# Tuning a minibinder against a BolA-like protein

The target was a BolA-like protein from a basidiomycete fungus. Its binding site combined a helical face, an exposed strand and a nearby histidine-rich stretch.

Target sequence: MSDSAAASGSGSITASIKHKLTSSLQPTKLEVRNDSAKHAHHAAMVAQGGGSGETHFFVEITSPAFEGKTQIARHRQINTLLSDEFDRGLHALSIRARTPAEQAKAEAAAVP

The starting minibinder had 80 residues: QEEIEEIEVEIEGYPEDMSRYELAERPEMKELWKRLVANRMYRVRVGGNVYTVVVEKDKNGNVVFVYIYSEKEGWVIFKQ

A model of the two together, with the target as the first chain:
Amino acid sequence: MSDSAAASGSGSITASIKHKLTSSLQPTKLEVRNDSAKHAHHAAMVAQGGGSGETHFFVEITSPAFEGKTQIARHRQINTLLSDEFDRGLHALSIRARTPAEQAKAEAAAVP
Amino acid sequence: QEEIEEIEVEIEGYPEDMSRYELAERPEMKELWKRLVANRMYRVRVGGNVYTVVVEKDKNGNVVFVYIYSEKEGWVIFKQ
Repeated sequence: MSDSAAASGSGSITASIKHKLTSSLQPTKLEVRNDSAKHAHHAAMVAQGGGSGETHFFVEITSPAFEGKTQIARHRQINTLLSDEFDRGLHALSIRARTPAEQAKAEAAAVP
Repeated sequence: QEEIEEIEVEIEGYPEDMSRYELAERPEMKELWKRLVANRMYRVRVGGNVYTVVVEKDKNGNVVFVYIYSEKEGWVIFKQ
């Protein structure tokens, strides 16, 4: 529940990522996880952010917009969509980007 | 596409378990990024680890993003 206390309104990087990816890619699955606490010891992050806490994210996204695209092309597409967030302090973004067919296959493989 | 160029980088005292997040901060890697051709895939060896790397540059030639792939963890994008 700590994220609601840190955000005094709209404009958090977390909320912005969710909004832009939903609007642009119409995902069937979207998870946005703030991993910044795992990287708090990096000197560049301490000097740069101070109190931001929104520098490192993991995104899991399933979208038909990725059909026919390589992983690097999917990552480039997301990078372009999130250019403002990178300018505002987003430093590192790890992405699991799947088509619905790829997601269905991965879920089938996870069932014992 | 053409053959992927292999590049070896030496980092003094490199631990084999250095994360890509720490690796991307190393001056040796930042100097390498400047020399790479934008949007071309490179295979970069550091110690016993091999990564696939792509850099993006702005219109002035400054590196703005680095994409780093490892088989263990997939792709990550770093803002430069």

All structures and binding effects here were computed, and none was tested experimentally.

Binder strand 5 ran alongside target residues His91 to Ser94, joined by backbone hydrogen bonds. Binder strands 3 and 4 faced the target helix carrying Ile72, His75, Arg76 and Asn79, while binder helix 1 reached target His39 and His56. Each candidate was built on the baseline, the best design up to that point.

## Glu25Tyr

Glu25Tyr did essentially nothing to predicted binding. The glutamate, in binder helix 1, had hydrogen-bonded to target His91. Tyrosine kept that bond, added one to the histidine's backbone and rested against the residue, yet the extra contact brought no clear benefit.

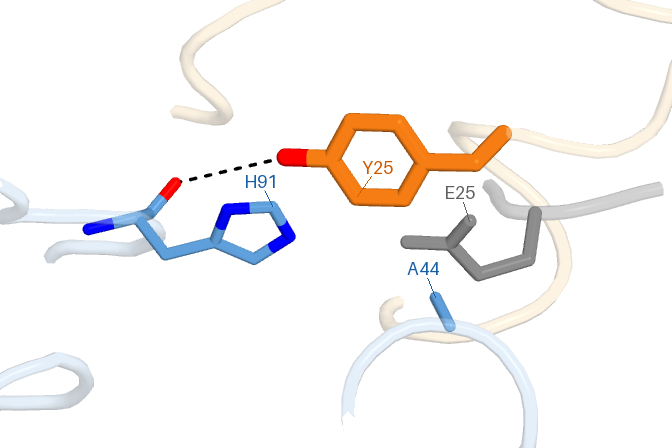
Glu25Tyr near target Ala44 and His91, with the old side chain gray, the new one orange and target residues blue. Only one of the repeated predictions is pictured each time, with dashes for its possible hydrogen bonds; the text counts only contacts that most of the models share.

## Trp75His + Ile77Val

After Trp75His + Ile77Val, the modelled binder held on far more loosely than the baseline. Both strand 5 positions shrank. The histidine still touched target Ile72 and His75, even gaining Gln71 and a backbone bond to Ile95, while the valine traded target Asn79 for Phe86. Less nonpolar bulk against the helix may have been the cost, though neither substitution was tested alone.

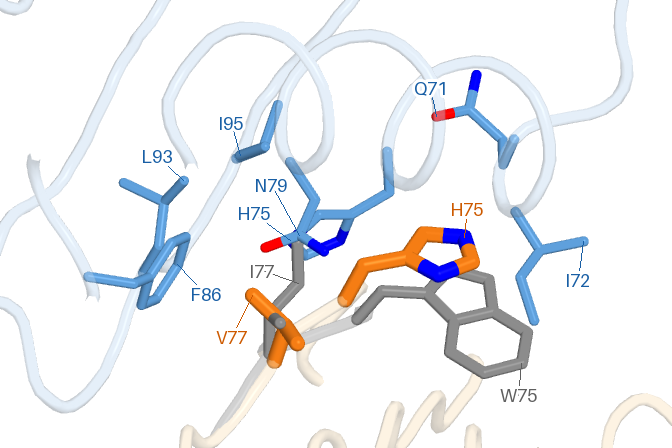
Trp75His + Ile77Val with target Gln71, Ile72, His75, Asn79, Phe86, Leu93 and Ile95.

## Val76Tyr

With Val76Tyr, predicted binding was greatly diminished. Both residues lay against target Ser94 from strand 5, so the contacts do not explain the drop. Valine's compact, branched shape may simply suit this paired strand better.

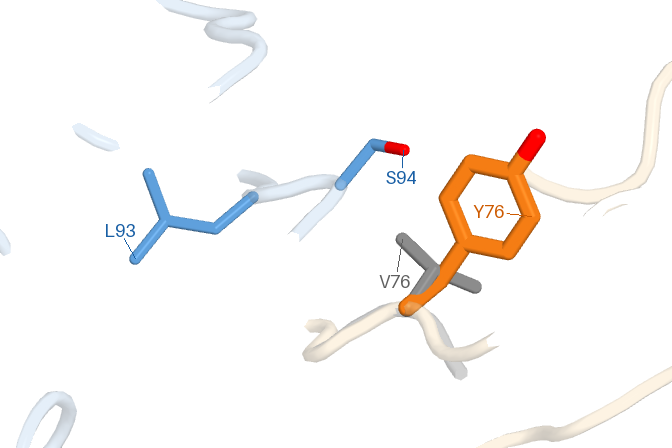
Val76Tyr beside target Leu93 and Ser94.

## Glu22Asp

Glu22Asp left computed binding about where it was. This helix 1 residue only grazed target His42 before and after, so shortening it while keeping its charge changed little.

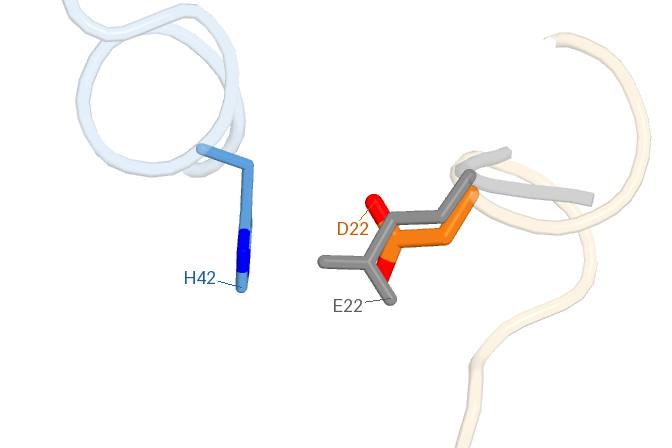
Glu22Asp near target His42.

## Ile77Phe

After Ile77Phe, the binder was expected to grip much more weakly. The ring kept isoleucine's contacts with target His75, Asn79 and Leu93 and reached Phe86, but binder Tyr67 lost its hydrogen bond to target Asn79. The larger side chain may have disturbed its neighbors.

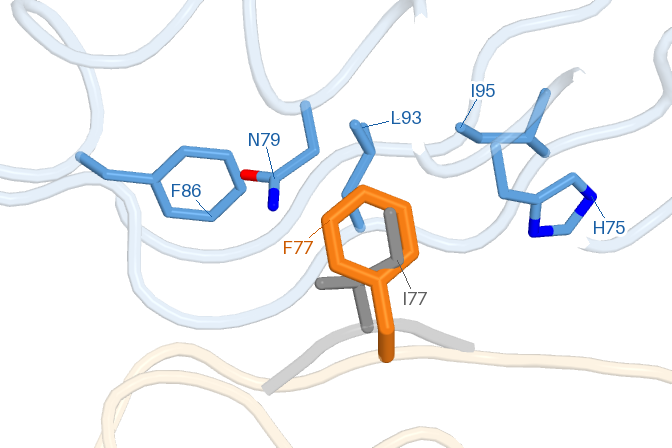
Ile77Phe among target His75, Asn79, Phe86, Leu93 and Ile95.

## Ile77Met + Phe78Gln

Ile77Met + Phe78Gln sharply diminished predicted binding. Methionine gave up target His75 and picked up Phe86. Next along strand 5, glutamine kept phenylalanine's contact with target Ala92 and hydrogen-bonded to His91. That polar gain apparently could not offset replacing two hydrophobic residues.

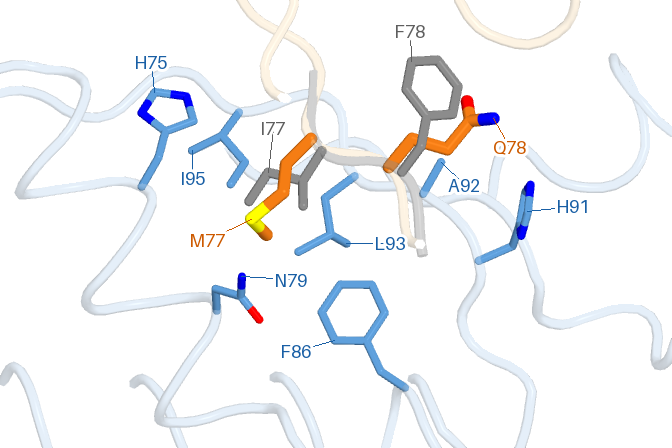
Ile77Met + Phe78Gln with target His75, Asn79, Phe86, His91, Ala92, Leu93 and Ile95.

## Tyr21Lys + Asn39Tyr

Tyr21Lys + Asn39Tyr greatly reduced predicted binding, and the candidate could not be placed reliably on the target. Binder Tyr21 had nestled against target His39, His56 and Ala92, whereas binder Asn39, in a loop, had only brushed target Arg76. Losing the tyrosine's ring is the likelier cause, but the pair was never separated.

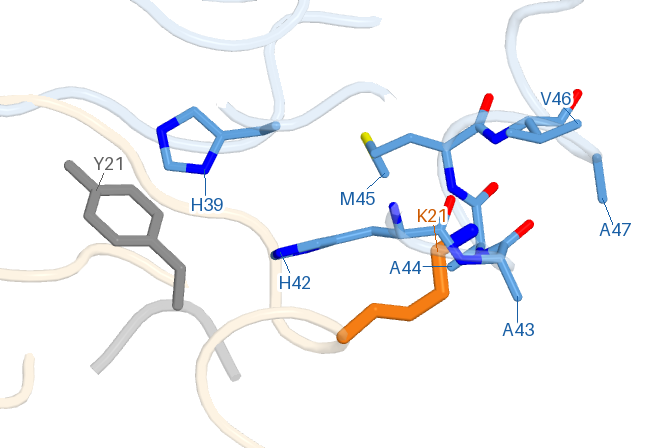
Tyr21Lys, laid onto the baseline's pose, near target His39 and His42 through Ala47.

## Tyr67Leu

After Tyr67Leu, the modelled hold was looser than the baseline's. From strand 4, tyrosine had covered target Ile72, His75 and Arg76 and hydrogen-bonded to Asn79. Leucine, shorter and without a hydroxyl, scarcely reached the first two, suggesting that this spot needs both reach and a polar tip.

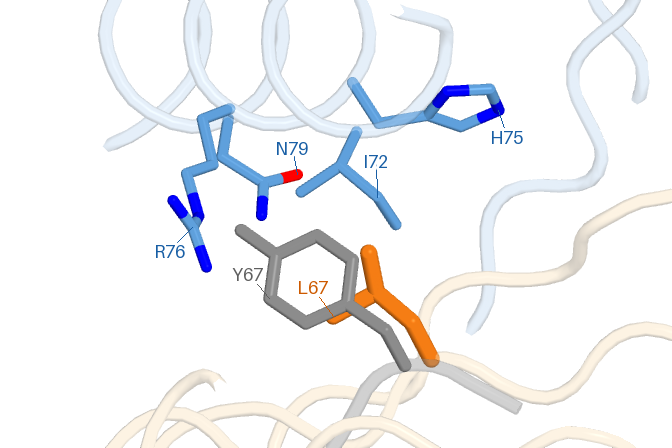
Tyr67Leu facing target Ile72, His75, Arg76 and Asn79.

## Lys79Phe

With Lys79Phe, computed binding was diminished. The lysine, in strand 5, had lain against target Phe86 and His91. Phenylalanine retained the Phe86 contact and backbone pairing but stopped packing against His91. A flexible chain may fit here better than a rigid ring.

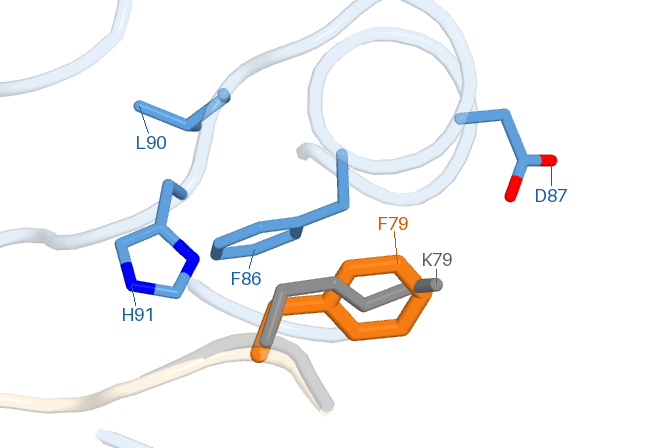
Lys79Phe near target Phe86, Asp87, Leu90 and His91.

## Ile77Met

On its own, Ile77Met reduced predicted binding. Methionine kept isoleucine's partners and added target Ile95, although binder Lys79 lost its packing against target His91. With the phenylalanine result, this suggested that isoleucine's branched shape mattered beyond its hydrophobicity.

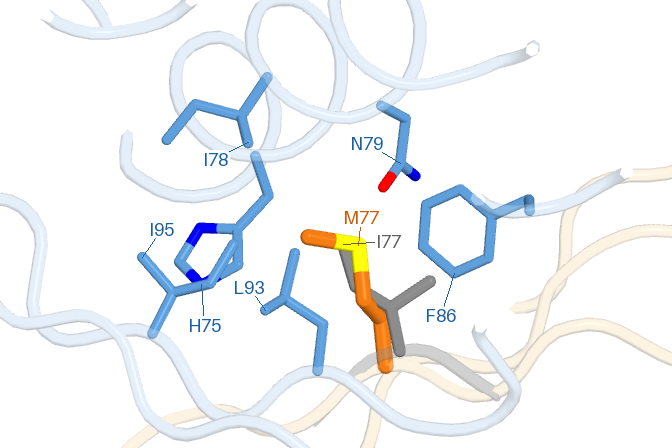
Ile77Met among target His75, Ile78, Asn79, Phe86, Leu93 and Ile95.

## Ile68Leu

After Ile68Leu, the binder was predicted to hold on more tightly, and this candidate became the baseline. Neither residue at this strand 4 position touched the target consistently. Elsewhere, binder Arg20 gained a hydrogen bond to target Ser94, binder Trp75 reached target Gln71, and binder Ile77 reached target Ile95. The effect was presumably indirect, perhaps a small repacking within the binder.

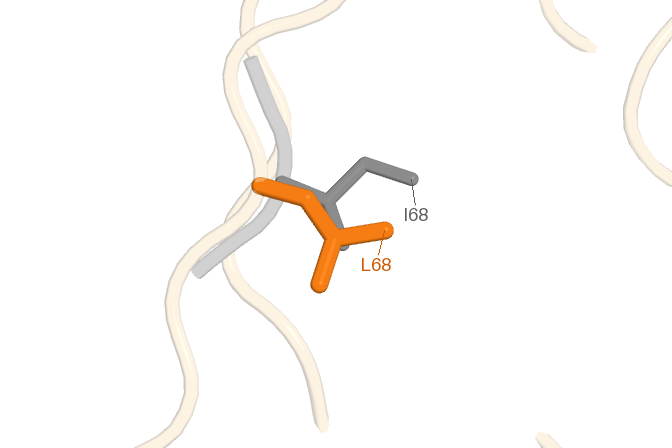
Ile68Leu, with no target residue close enough to draw.

## Glu56Arg

Glu56Arg enhanced predicted binding and joined Ile68Leu in the baseline. The strand 3 glutamate had formed a salt bridge with target Arg76, while arginine hydrogen-bonded to target Asn79 instead. Binder Met41 also took up contact with target Ile72 as binder Tyr67 let go of it. Salt bridges exposed to water often contribute little, which may be why this one was expendable.

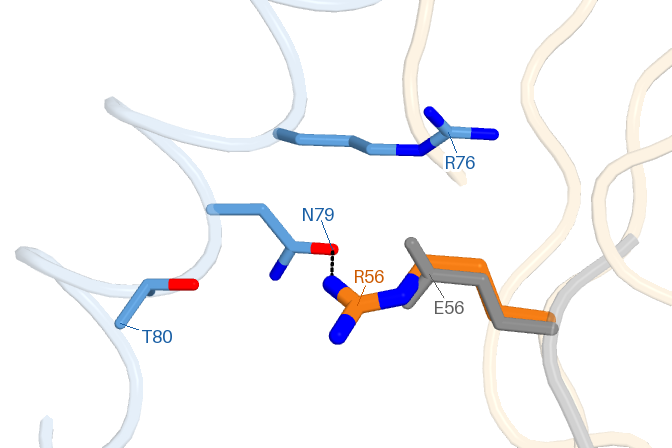
Glu56Arg near target Arg76, Asn79 and Thr80.

## Arg20Leu + Glu73Asp

Arg20Leu + Glu73Asp improved computed binding, and both were carried forward. In helix 1, leucine gave up arginine's hydrogen bond to target Ser94 and found no lasting partner. In strand 5, aspartate just grazed that serine, where glutamate had made no consistent contact. Binder Arg56 now sat close to the like-charged target Arg76. These contacts do not explain the gain, and neither substitution can take sole credit.

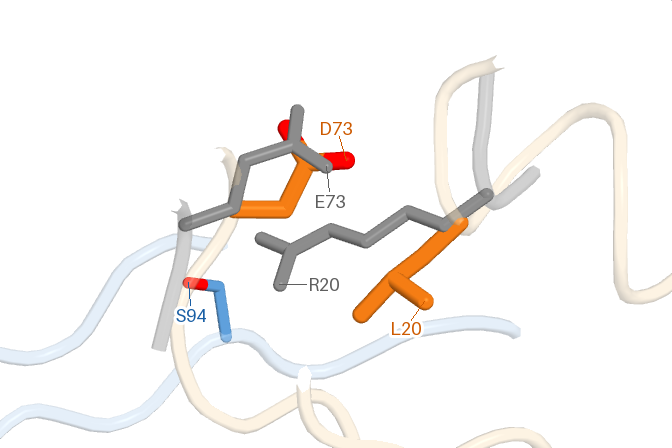
Arg20Leu + Glu73Asp around target Ser94.

## Arg56Glu

After Arg56Glu, the modelled grip was looser than the baseline's. This reversal restored the salt bridge to target Arg76, against which the binder's arginine had been packing. Arginine had now been favored in two backgrounds, perhaps because its long chain and flat head covered the helix well enough to outweigh charge repulsion.

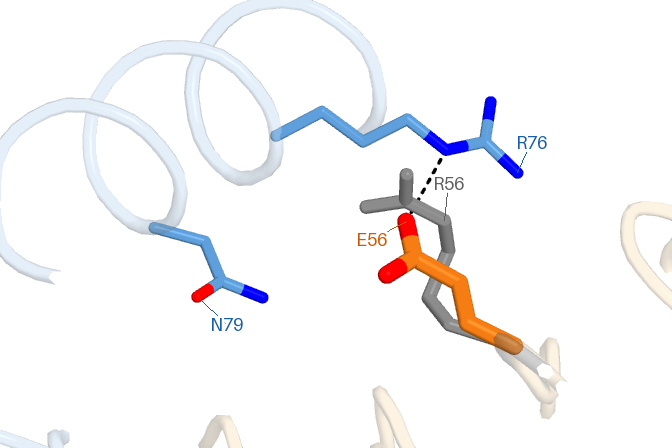
Arg56Glu beside target Arg76 and Asn79.

## Phe78Gln

With Phe78Gln alone, predicted binding was diminished. Glutamine still touched target Ala92 and also reached His91, but the alanine's methyl group probably preferred a nonpolar ring. Both halves of the earlier Ile77Met + Phe78Gln pair had therefore fared worse separately, albeit on different baselines.

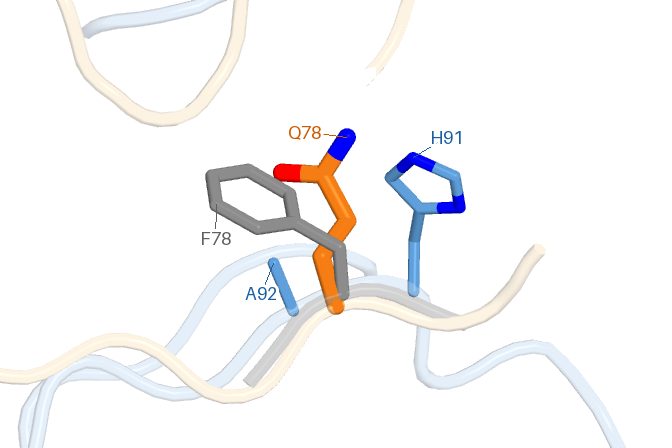
Phe78Gln next to target His91 and Ala92.

## Asn39Gly + Phe65Gln

Asn39Gly + Phe65Gln reduced predicted binding. In the binder loop, glycine's backbone hydrogen-bonded to target Arg76, which asparagine had only skimmed. In strand 4, glutamine exchanged phenylalanine's packing against target Asn79 and Phe86 for a hydrogen bond to Asn79. Lost aromatic packing is a plausible cause, though a more flexible loop could also have contributed.

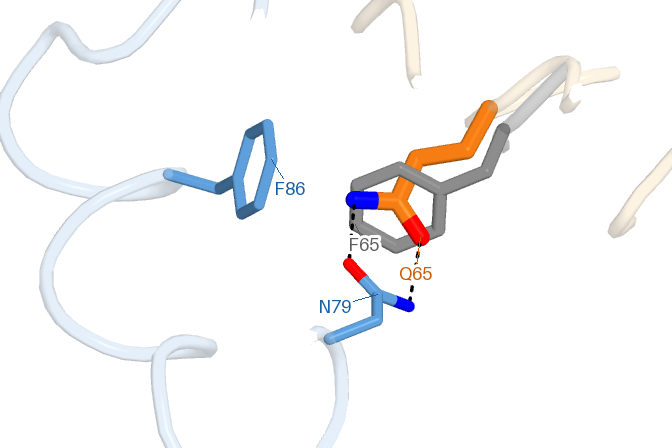
Phe65Gln near target Asn79 and Phe86.

## The resulting design

The best design carried Arg20Leu + Glu56Arg + Ile68Leu + Glu73Asp. It was predicted to bind far better than the start, through a confidently modelled interface.

Final sequence: QEEIEEIEVEIEGYPEDMSLYELAERPEMKELWKRLVANRMYRVRVGGNVYTVVVRKDKNGNVVFVYLYSEKDGWVIFKQ

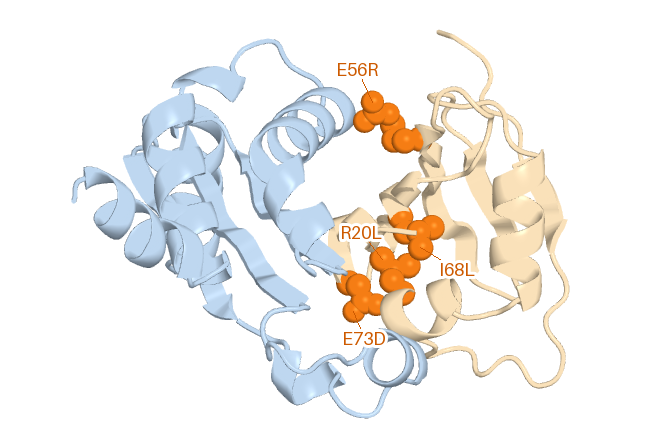
The final complex, with the target pale blue, the binder pale orange and side chains that differ from the start as orange spheres.

## What this target wants

The predictions favored a binder strand paired with target His91, Leu93 and Ile95 through the backbone. Along it, they preferred branched Val76 beside target Ser94, branched Ile77 against target His75, Asn79 and Phe86, aromatic Phe78 over target Ala92, and flexible Lys79 by target Phe86 and His91.

On the target helix, they favored the ring and hydroxyl of binder Tyr67, and arginine over glutamate at binder position 56. Binder Trp75 and Phe65 also covered this face, and binder Tyr21 met target His39 and His56. Keeping these aromatics looks prudent, although each was replaced only as part of a pair.

The computed results argued against putting rings at binder positions 76, 77 or 79, trading nonpolar packing for hydrogen bonds, or assuming that a salt bridge must help. Binder positions 22 and 25 tolerated the substitutions tried, and the predicted gains came from around the central contacts while leaving those residues in place.